# Shaping an antibody against ThiS

Target, the sulfur carrier protein ThiS from Fusobacterium: MKIILNGVEEEIEKEIILKEFIEKTSIEKNITLSGAVVLINDNLIKKDNWQDVTIKENDVVEVLVFVSGG

Starting antibody Fv: VH: QVQLVQSGAEVKKPGSSVKVSCKASGGTSRVAVYSWVRQAPGQGLEYLGEVASFDGEQNYNKKFKGRVTITADKSTSTAYMELSSLRSEDTAVYYCAREPFVSIFSPTPEQYWGQGTMVTVSS VL: DVVMTQSPLSLPVTLGQPASISCRSSQSLLDDDGDTYLNWFQQRPGQSPRRLIYKVSNRASGVPDRFSGSGSGTDFTLKISRVEAEDVGVYYCMQGSKGTSTFGQGTKLEIK

A model of the two together, with the target as the first chain:
Amino acid sequence: MKIILNGVEEEIEKEIILKEFIEKTSIEKNITLSGAVVLINDNLIKKDNWQDVTIKENDVVEVLVFVSGG
Amino acid sequence: QVQLVQSGAEVKKPGSSVKVSCKASGGTSRVAVYSWVRQAPGQGLEYLGEVASFDGEQNYNKKFKGRVTITADKSTSTAYMELSSLRSEDTAVYYCAREPFVSIFSPTPEQYWGQGTMVTVSS
Amino acid sequence: DVVMTQSPLSLPVTLGQPASISCRSSQSLLDDDGDTYLNWFQQRPGQSPRRLIYKVSNRASGVPDRFSGSGSGTDFTLKISRVEAEDVGVYYCMQGSKGTSTFGQGTKLEIK
């Protein structure tokens, strides 16, 4: 199934819990994503709710880690 | 490639207000944190504050408590900085910047800056 | 607020030689998540600032590898291994770890 991840078309095997997706992606890409800002279809998903949201086919997903602080 | 374009130079009287715009164009993400920095003539950089476009969360320099308002309009990709009760020491170049991030496909972040807006406060 | 103190404030360097700029913070920049948001910026004459380093030691996009950052806690250093003519400008450290972000006073680098 296809999604748009940070503006790029990506293939995932199946629907996946957002928390699991972040954890798998963090390992696969060797990037720390625990502090990421995550939006699905323009809706901010706070970290406490990552377990409650499922990524589905054609979702537009933004995963960004801001690096300057503040 | 992202480009930040600021509104033009302003000449203001003490006690008035100024509002500077910063329009972002290009890029693939509407998620942004906009920050504002100023530089008085011959002086160093001074942080004013920031706003996150995705939830409107703001962080301000206490020095400007009550005088600065920083906002973002997600629909137009434009950030604004308003400074009220202007004083002569507020004469400076005001810069906007889009805060850098690491993305899953781009591990090397880039920060984008506006061209600067000269604000002159004189009687 | 966290005070950032740079040393030296003026840095004349012979072309091709190394340069080193110190930045000290009034309190530790290690945050509760184990991150340290210490940044370095370059401002060439007449230009907008440019980020060089984020999170102590990471180079931003397009920054040559002759620039490196190091340090921890309250003491940080920016190094230029071999100064080039294009490196003339003012260098600022900035912390984003504690409260409102704050800049150092700047270090003016000149070719002598």

Antibody residues carry H: (heavy) or L: (light) and are numbered sequentially along each chain; target residues have no prefix. The site centers on the target's last strand and tail, Val63 to Gly70. CDR-H3 follows the hydrophobic stretch, while the light chain meets the tip.

All structures and outcomes here are computed predictions, plausible but untested by experiment. Each design modifies the parent, the best design so far, and its changes carry forward only if it improves on that parent.

## Design 1

Q: H:Phe101 rests against Leu64, Val65 and Phe66; L:Ser101 grazes Gly70. Does changing H:phenylalanine 101 to isoleucine and L:serine 101 to leucine make predicted binding tighter?

A: No, looser. H:Ile101 loses Val65, H:Ile104 leaves Val63, and L:Leu101 only brushes Ser68. Isoleucine may cover this stretch less well than a broad ring.

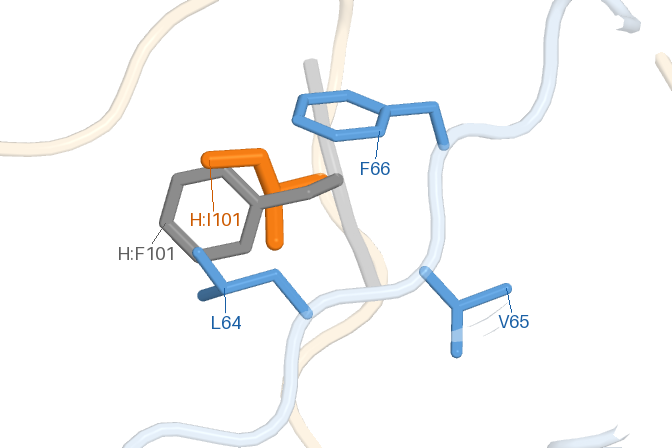
H:phenylalanine 101 to isoleucine, with the old side chain gray, the new one orange, and target Leu64, Val65 and Phe66 blue. Only one of the repeated predictions is pictured each time, with dashes for its possible hydrogen bonds; some don't hold up in repeat predictions, and the text doesn't count them.

## Design 2

Q: H:Val31 touches Leu39 and Leu64; L:Tyr37 covers Val67 to Gly69. Is predicted binding worse or better after changing H:valine 31 to phenylalanine and L:tyrosine 37 to phenylalanine?

A: Neither; about the same. L:Phe37 adds Ser34 and Gly70, and salt bridges form elsewhere, but H:Phe31 loses Leu64. Gains and losses may cancel.

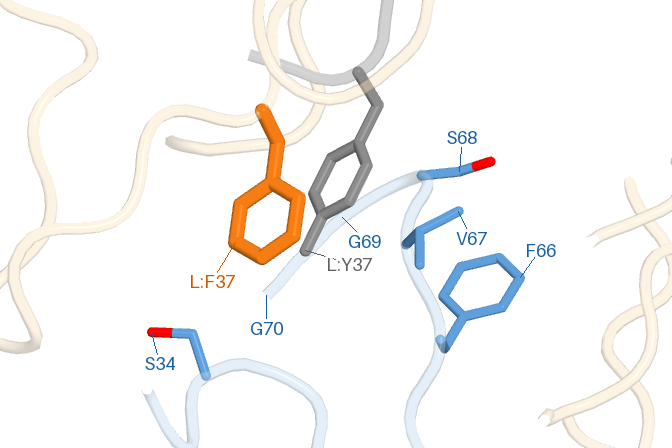
L:tyrosine 37 to phenylalanine, beside Ser34 and Phe66 to Gly70.

## Design 3

Q: H:Ile104 touches Val63, and L:Tyr37 lies along the tail. Would changing H:isoleucine 104 to tryptophan and L:tyrosine 37 to histidine give a stronger or weaker predicted binder?

A: Weaker. H:Trp104 additionally reaches Leu5, Asn6, Thr25, Lys29 and Leu33, while L:His37 hydrogen-bonds to the Val67 backbone. These added contacts do not explain the decline.

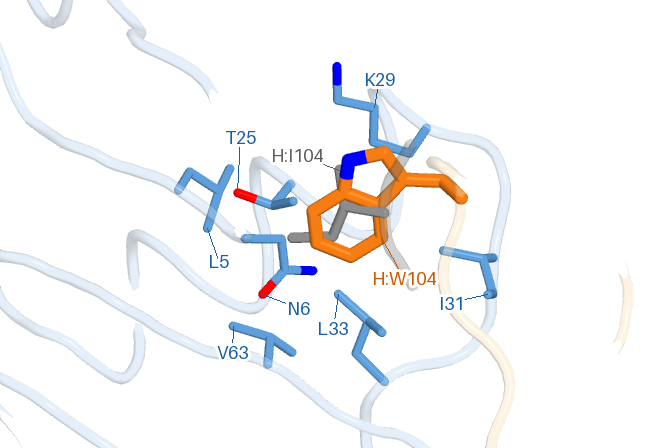
H:isoleucine 104 to tryptophan, among Leu5, Thr25, Lys29, Leu33 and Val63.

## Design 4

Q: H:Phe101 covers Leu64 to Phe66, and L:Tyr37 covers Val67 to Gly69. What does changing H:phenylalanine 101 to tyrosine and L:tyrosine 37 to phenylalanine do to the complex's modelled strength?

A: It strengthens it, and this becomes the parent. H:Tyr101 adds Val37, L:Phe37 adds Ser34 and Gly70, and L:Asp33 pairs with Lys47. Removing the light-chain hydroxyl may let CDR-L1 settle closer, though design 2 shares that change without an overall gain.

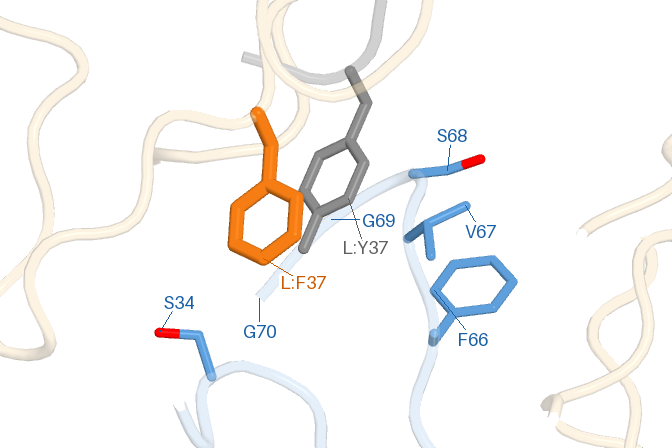
L:tyrosine 37 to phenylalanine, with Ser34 and Phe66 to Gly70.

## Design 5

Q: H:Phe54 touches Leu44; H:Glu57 forms a salt bridge with Lys46. Could changing H:phenylalanine 54 to tyrosine and H:glutamate 57 to aspartate boost predicted binding?

A: No, it likely stays level. Both contacts survive, and H:Tyr54 hydrogen-bonds to the Asp42 backbone. That bond may merely replace one with water.

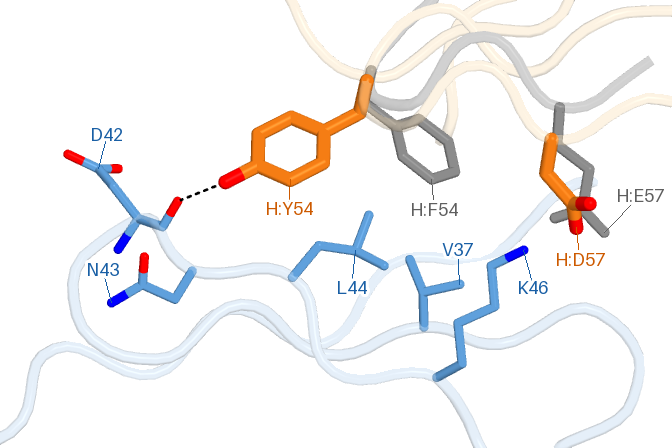
H:phenylalanine 54 to tyrosine and H:glutamate 57 to aspartate, near Asp42, Leu44 and Lys46.

## Design 6

Q: H:Ile104 sits against Ile31, Val63 and Val65, with a backbone hydrogen bond to Val63; L:Tyr54 touches Val67. Does changing H:isoleucine 104 to aspartate and L:tyrosine 54 to phenylalanine tighten predicted binding?

A: No, it loosens it. L:Phe54 keeps Val67, but H:Asp104 loses the backbone bond and only skims Val65. A charge is probably costly in this hydrophobic patch.

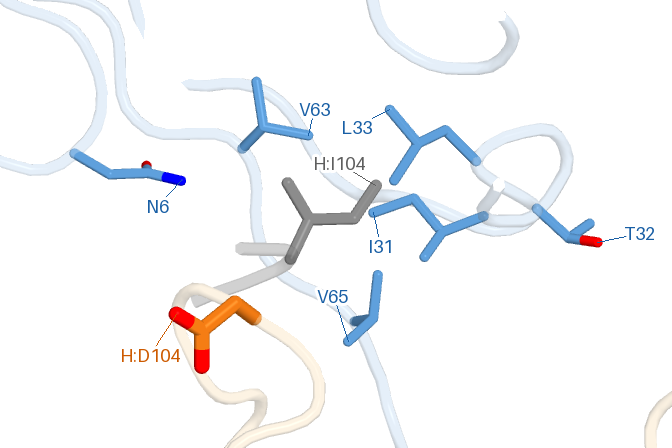
H:isoleucine 104 to aspartate, near Ile31, Val63 and Val65.

## Design 7

Q: H:Ser103 hydrogen-bonds to Asn6; L:Asp33 hydrogen-bonds to Ser34 and pairs with Lys47. Is computed binding worse or better after changing H:serine 103 to asparagine and L:aspartate 33 to glutamate?

A: Better, so both carry forward. H:Asn103 keeps the bond and also rests against Asn6. L:Glu33 retains the salt bridge and touches Ser34 without the hydrogen bond. Longer polar side chains may fit more comfortably, but neither change is tested alone.

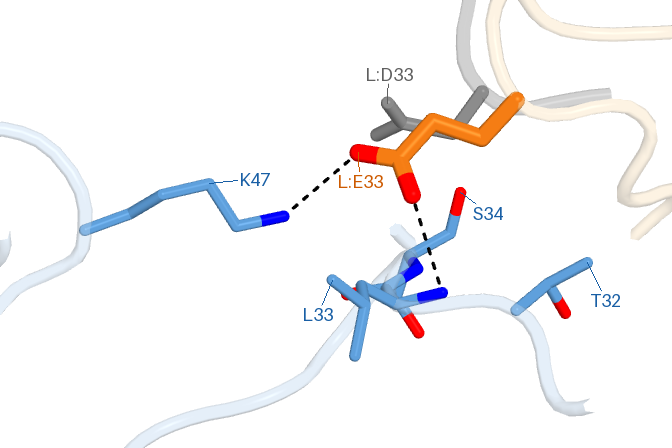
L:aspartate 33 to glutamate, beside Ser34 and Lys47.

## Design 8

Q: L:Phe37 spans Ser34 and Val67 to Gly70; L:Tyr54 meets Val67. Would changing L:phenylalanine 37 to isoleucine and L:tyrosine 54 to phenylalanine give a stronger or weaker predicted binder?

A: Weaker. L:Phe54 still meets Val67, but L:Ile37 keeps only Ser68. A flat ring probably suits the exposed backbone of this glycine-rich tail better than a branched side chain.

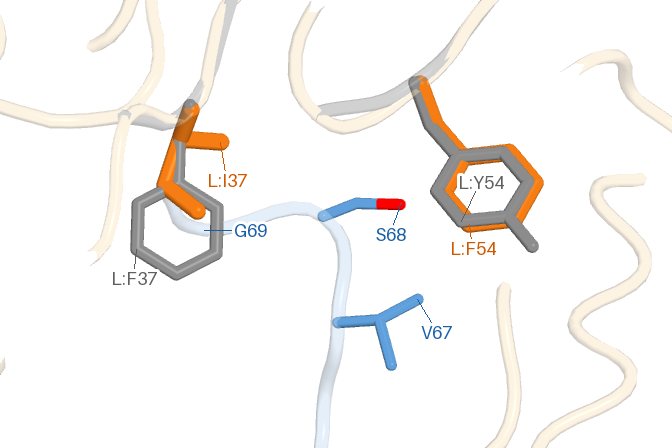
L:phenylalanine 37 to isoleucine and L:tyrosine 54 to phenylalanine near Val67 to Gly69, with the parent overlaid on the new pose.

## Design 9

Q: H:Glu99 touches Phe66 and hydrogen-bonds to Ser68; H:Tyr101 covers Val37 and Leu64 to Phe66. What does changing H:glutamate 99 to methionine and H:tyrosine 101 to histidine do to the complex's predicted strength?

A: It weakens it greatly. H:Met99 loses the Ser68 bond, H:His101 loses Val37 and Val65, and H:Ile104 no longer bonds to Val63. Removing a polar anchor while shrinking the ring may unseat CDR-H3.

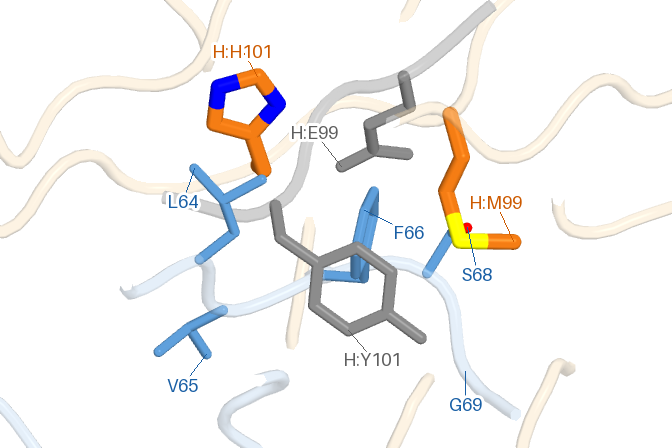
H:glutamate 99 to methionine and H:tyrosine 101 to histidine near Leu64, Phe66 and Ser68, with the parent overlaid on the new pose.

## Design 10

Q: H:Ile104 contacts Ile31, Val63 and Val65; L:Asp35 hydrogen-bonds to Thr32 and Ser34. Could changing H:isoleucine 104 to alanine and L:aspartate 35 to glutamate boost predicted binding?

A: Yes, it likely does, making this the parent. H:Ala104 keeps Val65 and the Val63 backbone bond, and H:Phe105 now reaches Val63. However, L:Glu35 only grazes Thr32, and the salt bridges to Lys46 disappear. Alanine may make room for the neighboring ring, outweighing those losses.

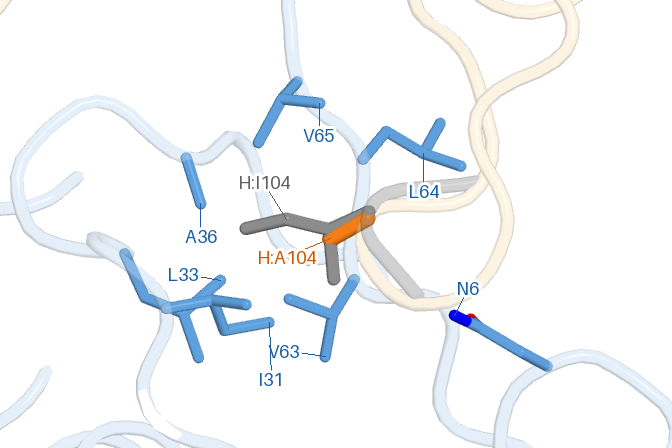
H:isoleucine 104 to alanine, among Ile31, Val63 and Val65.

## Design 11

Q: H:Phe105 nestles among Leu5, Asn6, Thr25, Lys29, Ile31 and Val63; L:Phe37 covers Val67 to Gly70. Would changing H:phenylalanine 105 to tyrosine and L:phenylalanine 37 to leucine give a stronger or weaker modelled binder?

A: Weaker. H:Tyr105 hydrogen-bonds to Thr25 and trades Asn6 for Leu33, while L:Leu37 loses Val67 and Gly70. Reduced tail coverage is a plausible cause.

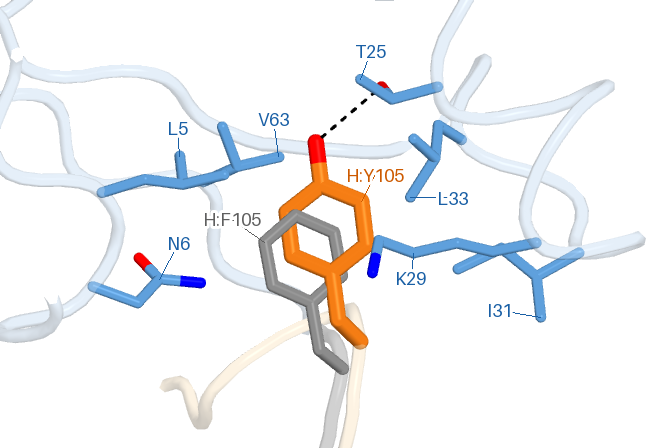
H:phenylalanine 105 to tyrosine, among Leu5, Thr25, Lys29 and Ile31.

## Design 12

Q: L:Phe37 lines the tail, and L:Tyr54 touches Val67. Does changing L:phenylalanine 37 to glutamine and L:tyrosine 54 to tryptophan make expected binding tighter?

A: No, looser. L:Trp54 keeps Val67, but L:Gln37 contacts only Gly69, bonding to its backbone. L:Lys55 loses Val67, and L:Gly96 its bond to Gly70. The new hydrogen bond seems a poor substitute for a ring's surface.

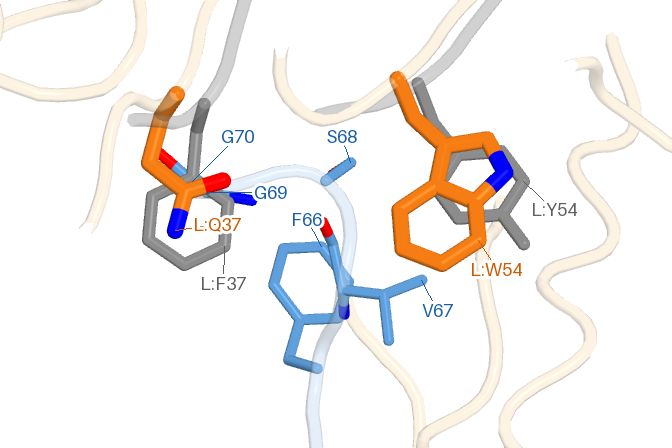
L:phenylalanine 37 to glutamine and L:tyrosine 54 to tryptophan, along Phe66 to Gly70.

## Design 13

Q: Neither H:Ala52 nor H:Pro107 touches the target consistently. Is predicted binding worse or better after changing H:alanine 52 to lysine and H:proline 107 to glutamine?

A: Neither; essentially unchanged. H:Lys52 finds no lasting partner, while H:Gln107 reaches Val65. Both positions seem peripheral.

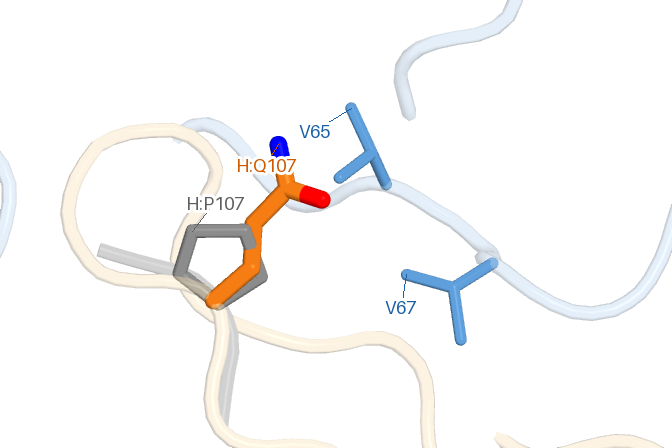
H:proline 107 to glutamine, near Val65 and Val67.

## Design 14

Q: H:Ala104 meets Val63 and Val65; L:Tyr54 meets Val67. What does changing H:alanine 104 to valine and L:tyrosine 54 to phenylalanine do to the complex's computed strength?

A: It weakens it. H:Val104 adds Ile31, L:Phe54 keeps Val67, and the Lys46 salt bridges return, but H:Phe105 loses Val63, H:Phe54 loses Val37 and L:Lys55 loses Val67. Valine may displace its neighbor, though the missing hydroxyl could also matter.

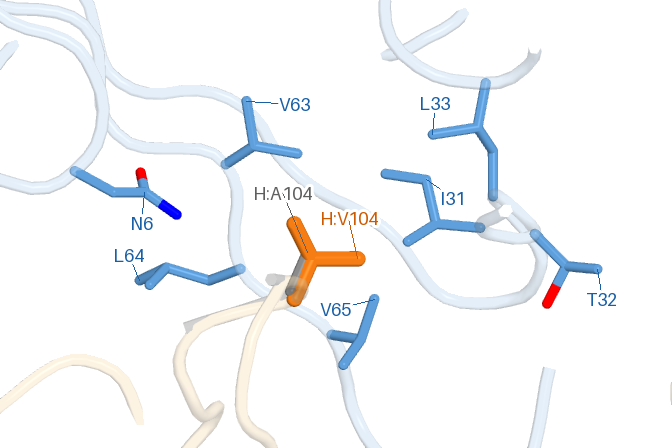
H:alanine 104 to valine, beside Ile31, Val63 and Val65.

## Design 15

Q: H:Ala104 touches Val63 and Val65; H:Phe105 fills the pocket around Leu5 and Ile31. Could changing H:alanine 104 to valine and H:phenylalanine 105 to isoleucine boost predicted binding?

A: No, it likely reduces it. H:Val104 gains Ile31, but H:Ile105 loses Thr25, Ile31 and Val63. Isoleucine probably underfills the pocket.

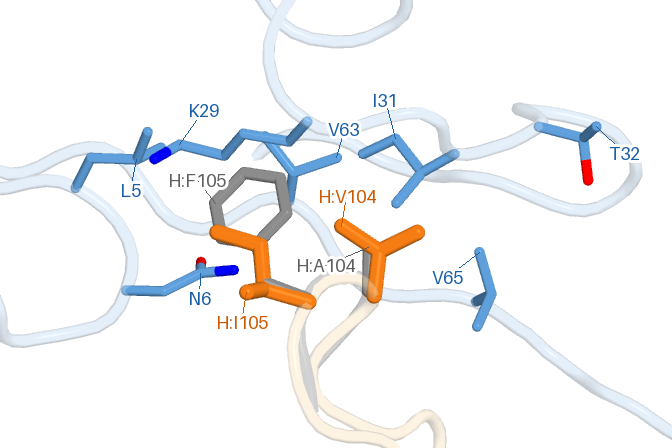
H:alanine 104 to valine and H:phenylalanine 105 to isoleucine, near Leu5, Ile31 and Val63.

## What this target wants

Design 10 is the best overall, predicted to bind far better than the start. It carries H:Tyr101, H:Asn103, H:Ala104, L:Glu33, L:Glu35 and L:Phe37.

Final sequence: VH: QVQLVQSGAEVKKPGSSVKVSCKASGGTSRVAVYSWVRQAPGQGLEYLGEVASFDGEQNYNKKFKGRVTITADKSTSTAYMELSSLRSEDTAVYYCAREPYVNAFSPTPEQYWGQGTMVTVSS VL: DVVMTQSPLSLPVTLGQPASISCRSSQSLLDDEGETFLNWFQQRPGQSPRRLIYKVSNRASGVPDRFSGSGSGTDFTLKISRVEAEDVGVYYCMQGSKGTSTFGQGTKLEIK

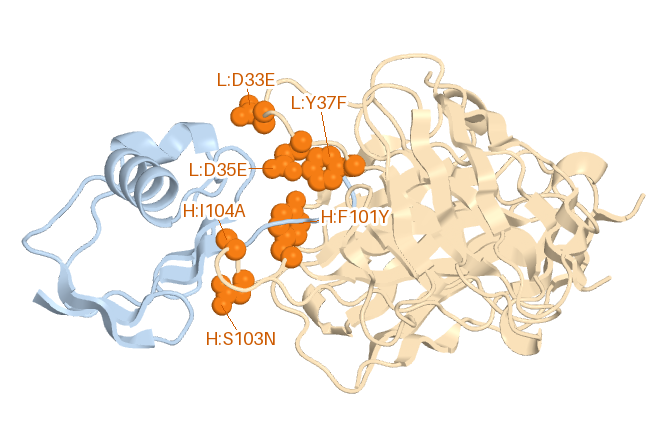
The final complex, with the target pale blue, the antibody pale orange and changed side chains as orange spheres.

Because changes come in pairs, preferences at single positions are inferences. The predictions favor a CDR-H3 that pairs backbone to backbone with the target, H:Val102 with Val65 and H:Ala104 with Val63. Around those bonds, they favor a broad ring at H:Tyr101, a polar partner for Asn6 at H:Asn103, and a small side chain at H:Ala104 beside the pocket-filling H:Phe105.

Along the tail, they favor the flat, nonpolar L:Phe37, L:Tyr54 against Val67, and hydrogen bonds from H:Glu99 to Ser68 and from L:Gly96 to Gly70.

They disfavor bulk or negative charge in place of H:Ala104, aliphatic or smaller polar replacements for L:Phe37, and shrinking the CDR-H3 rings. Salt bridges to Lys46 appear less valuable than a close fit along the strand and tail.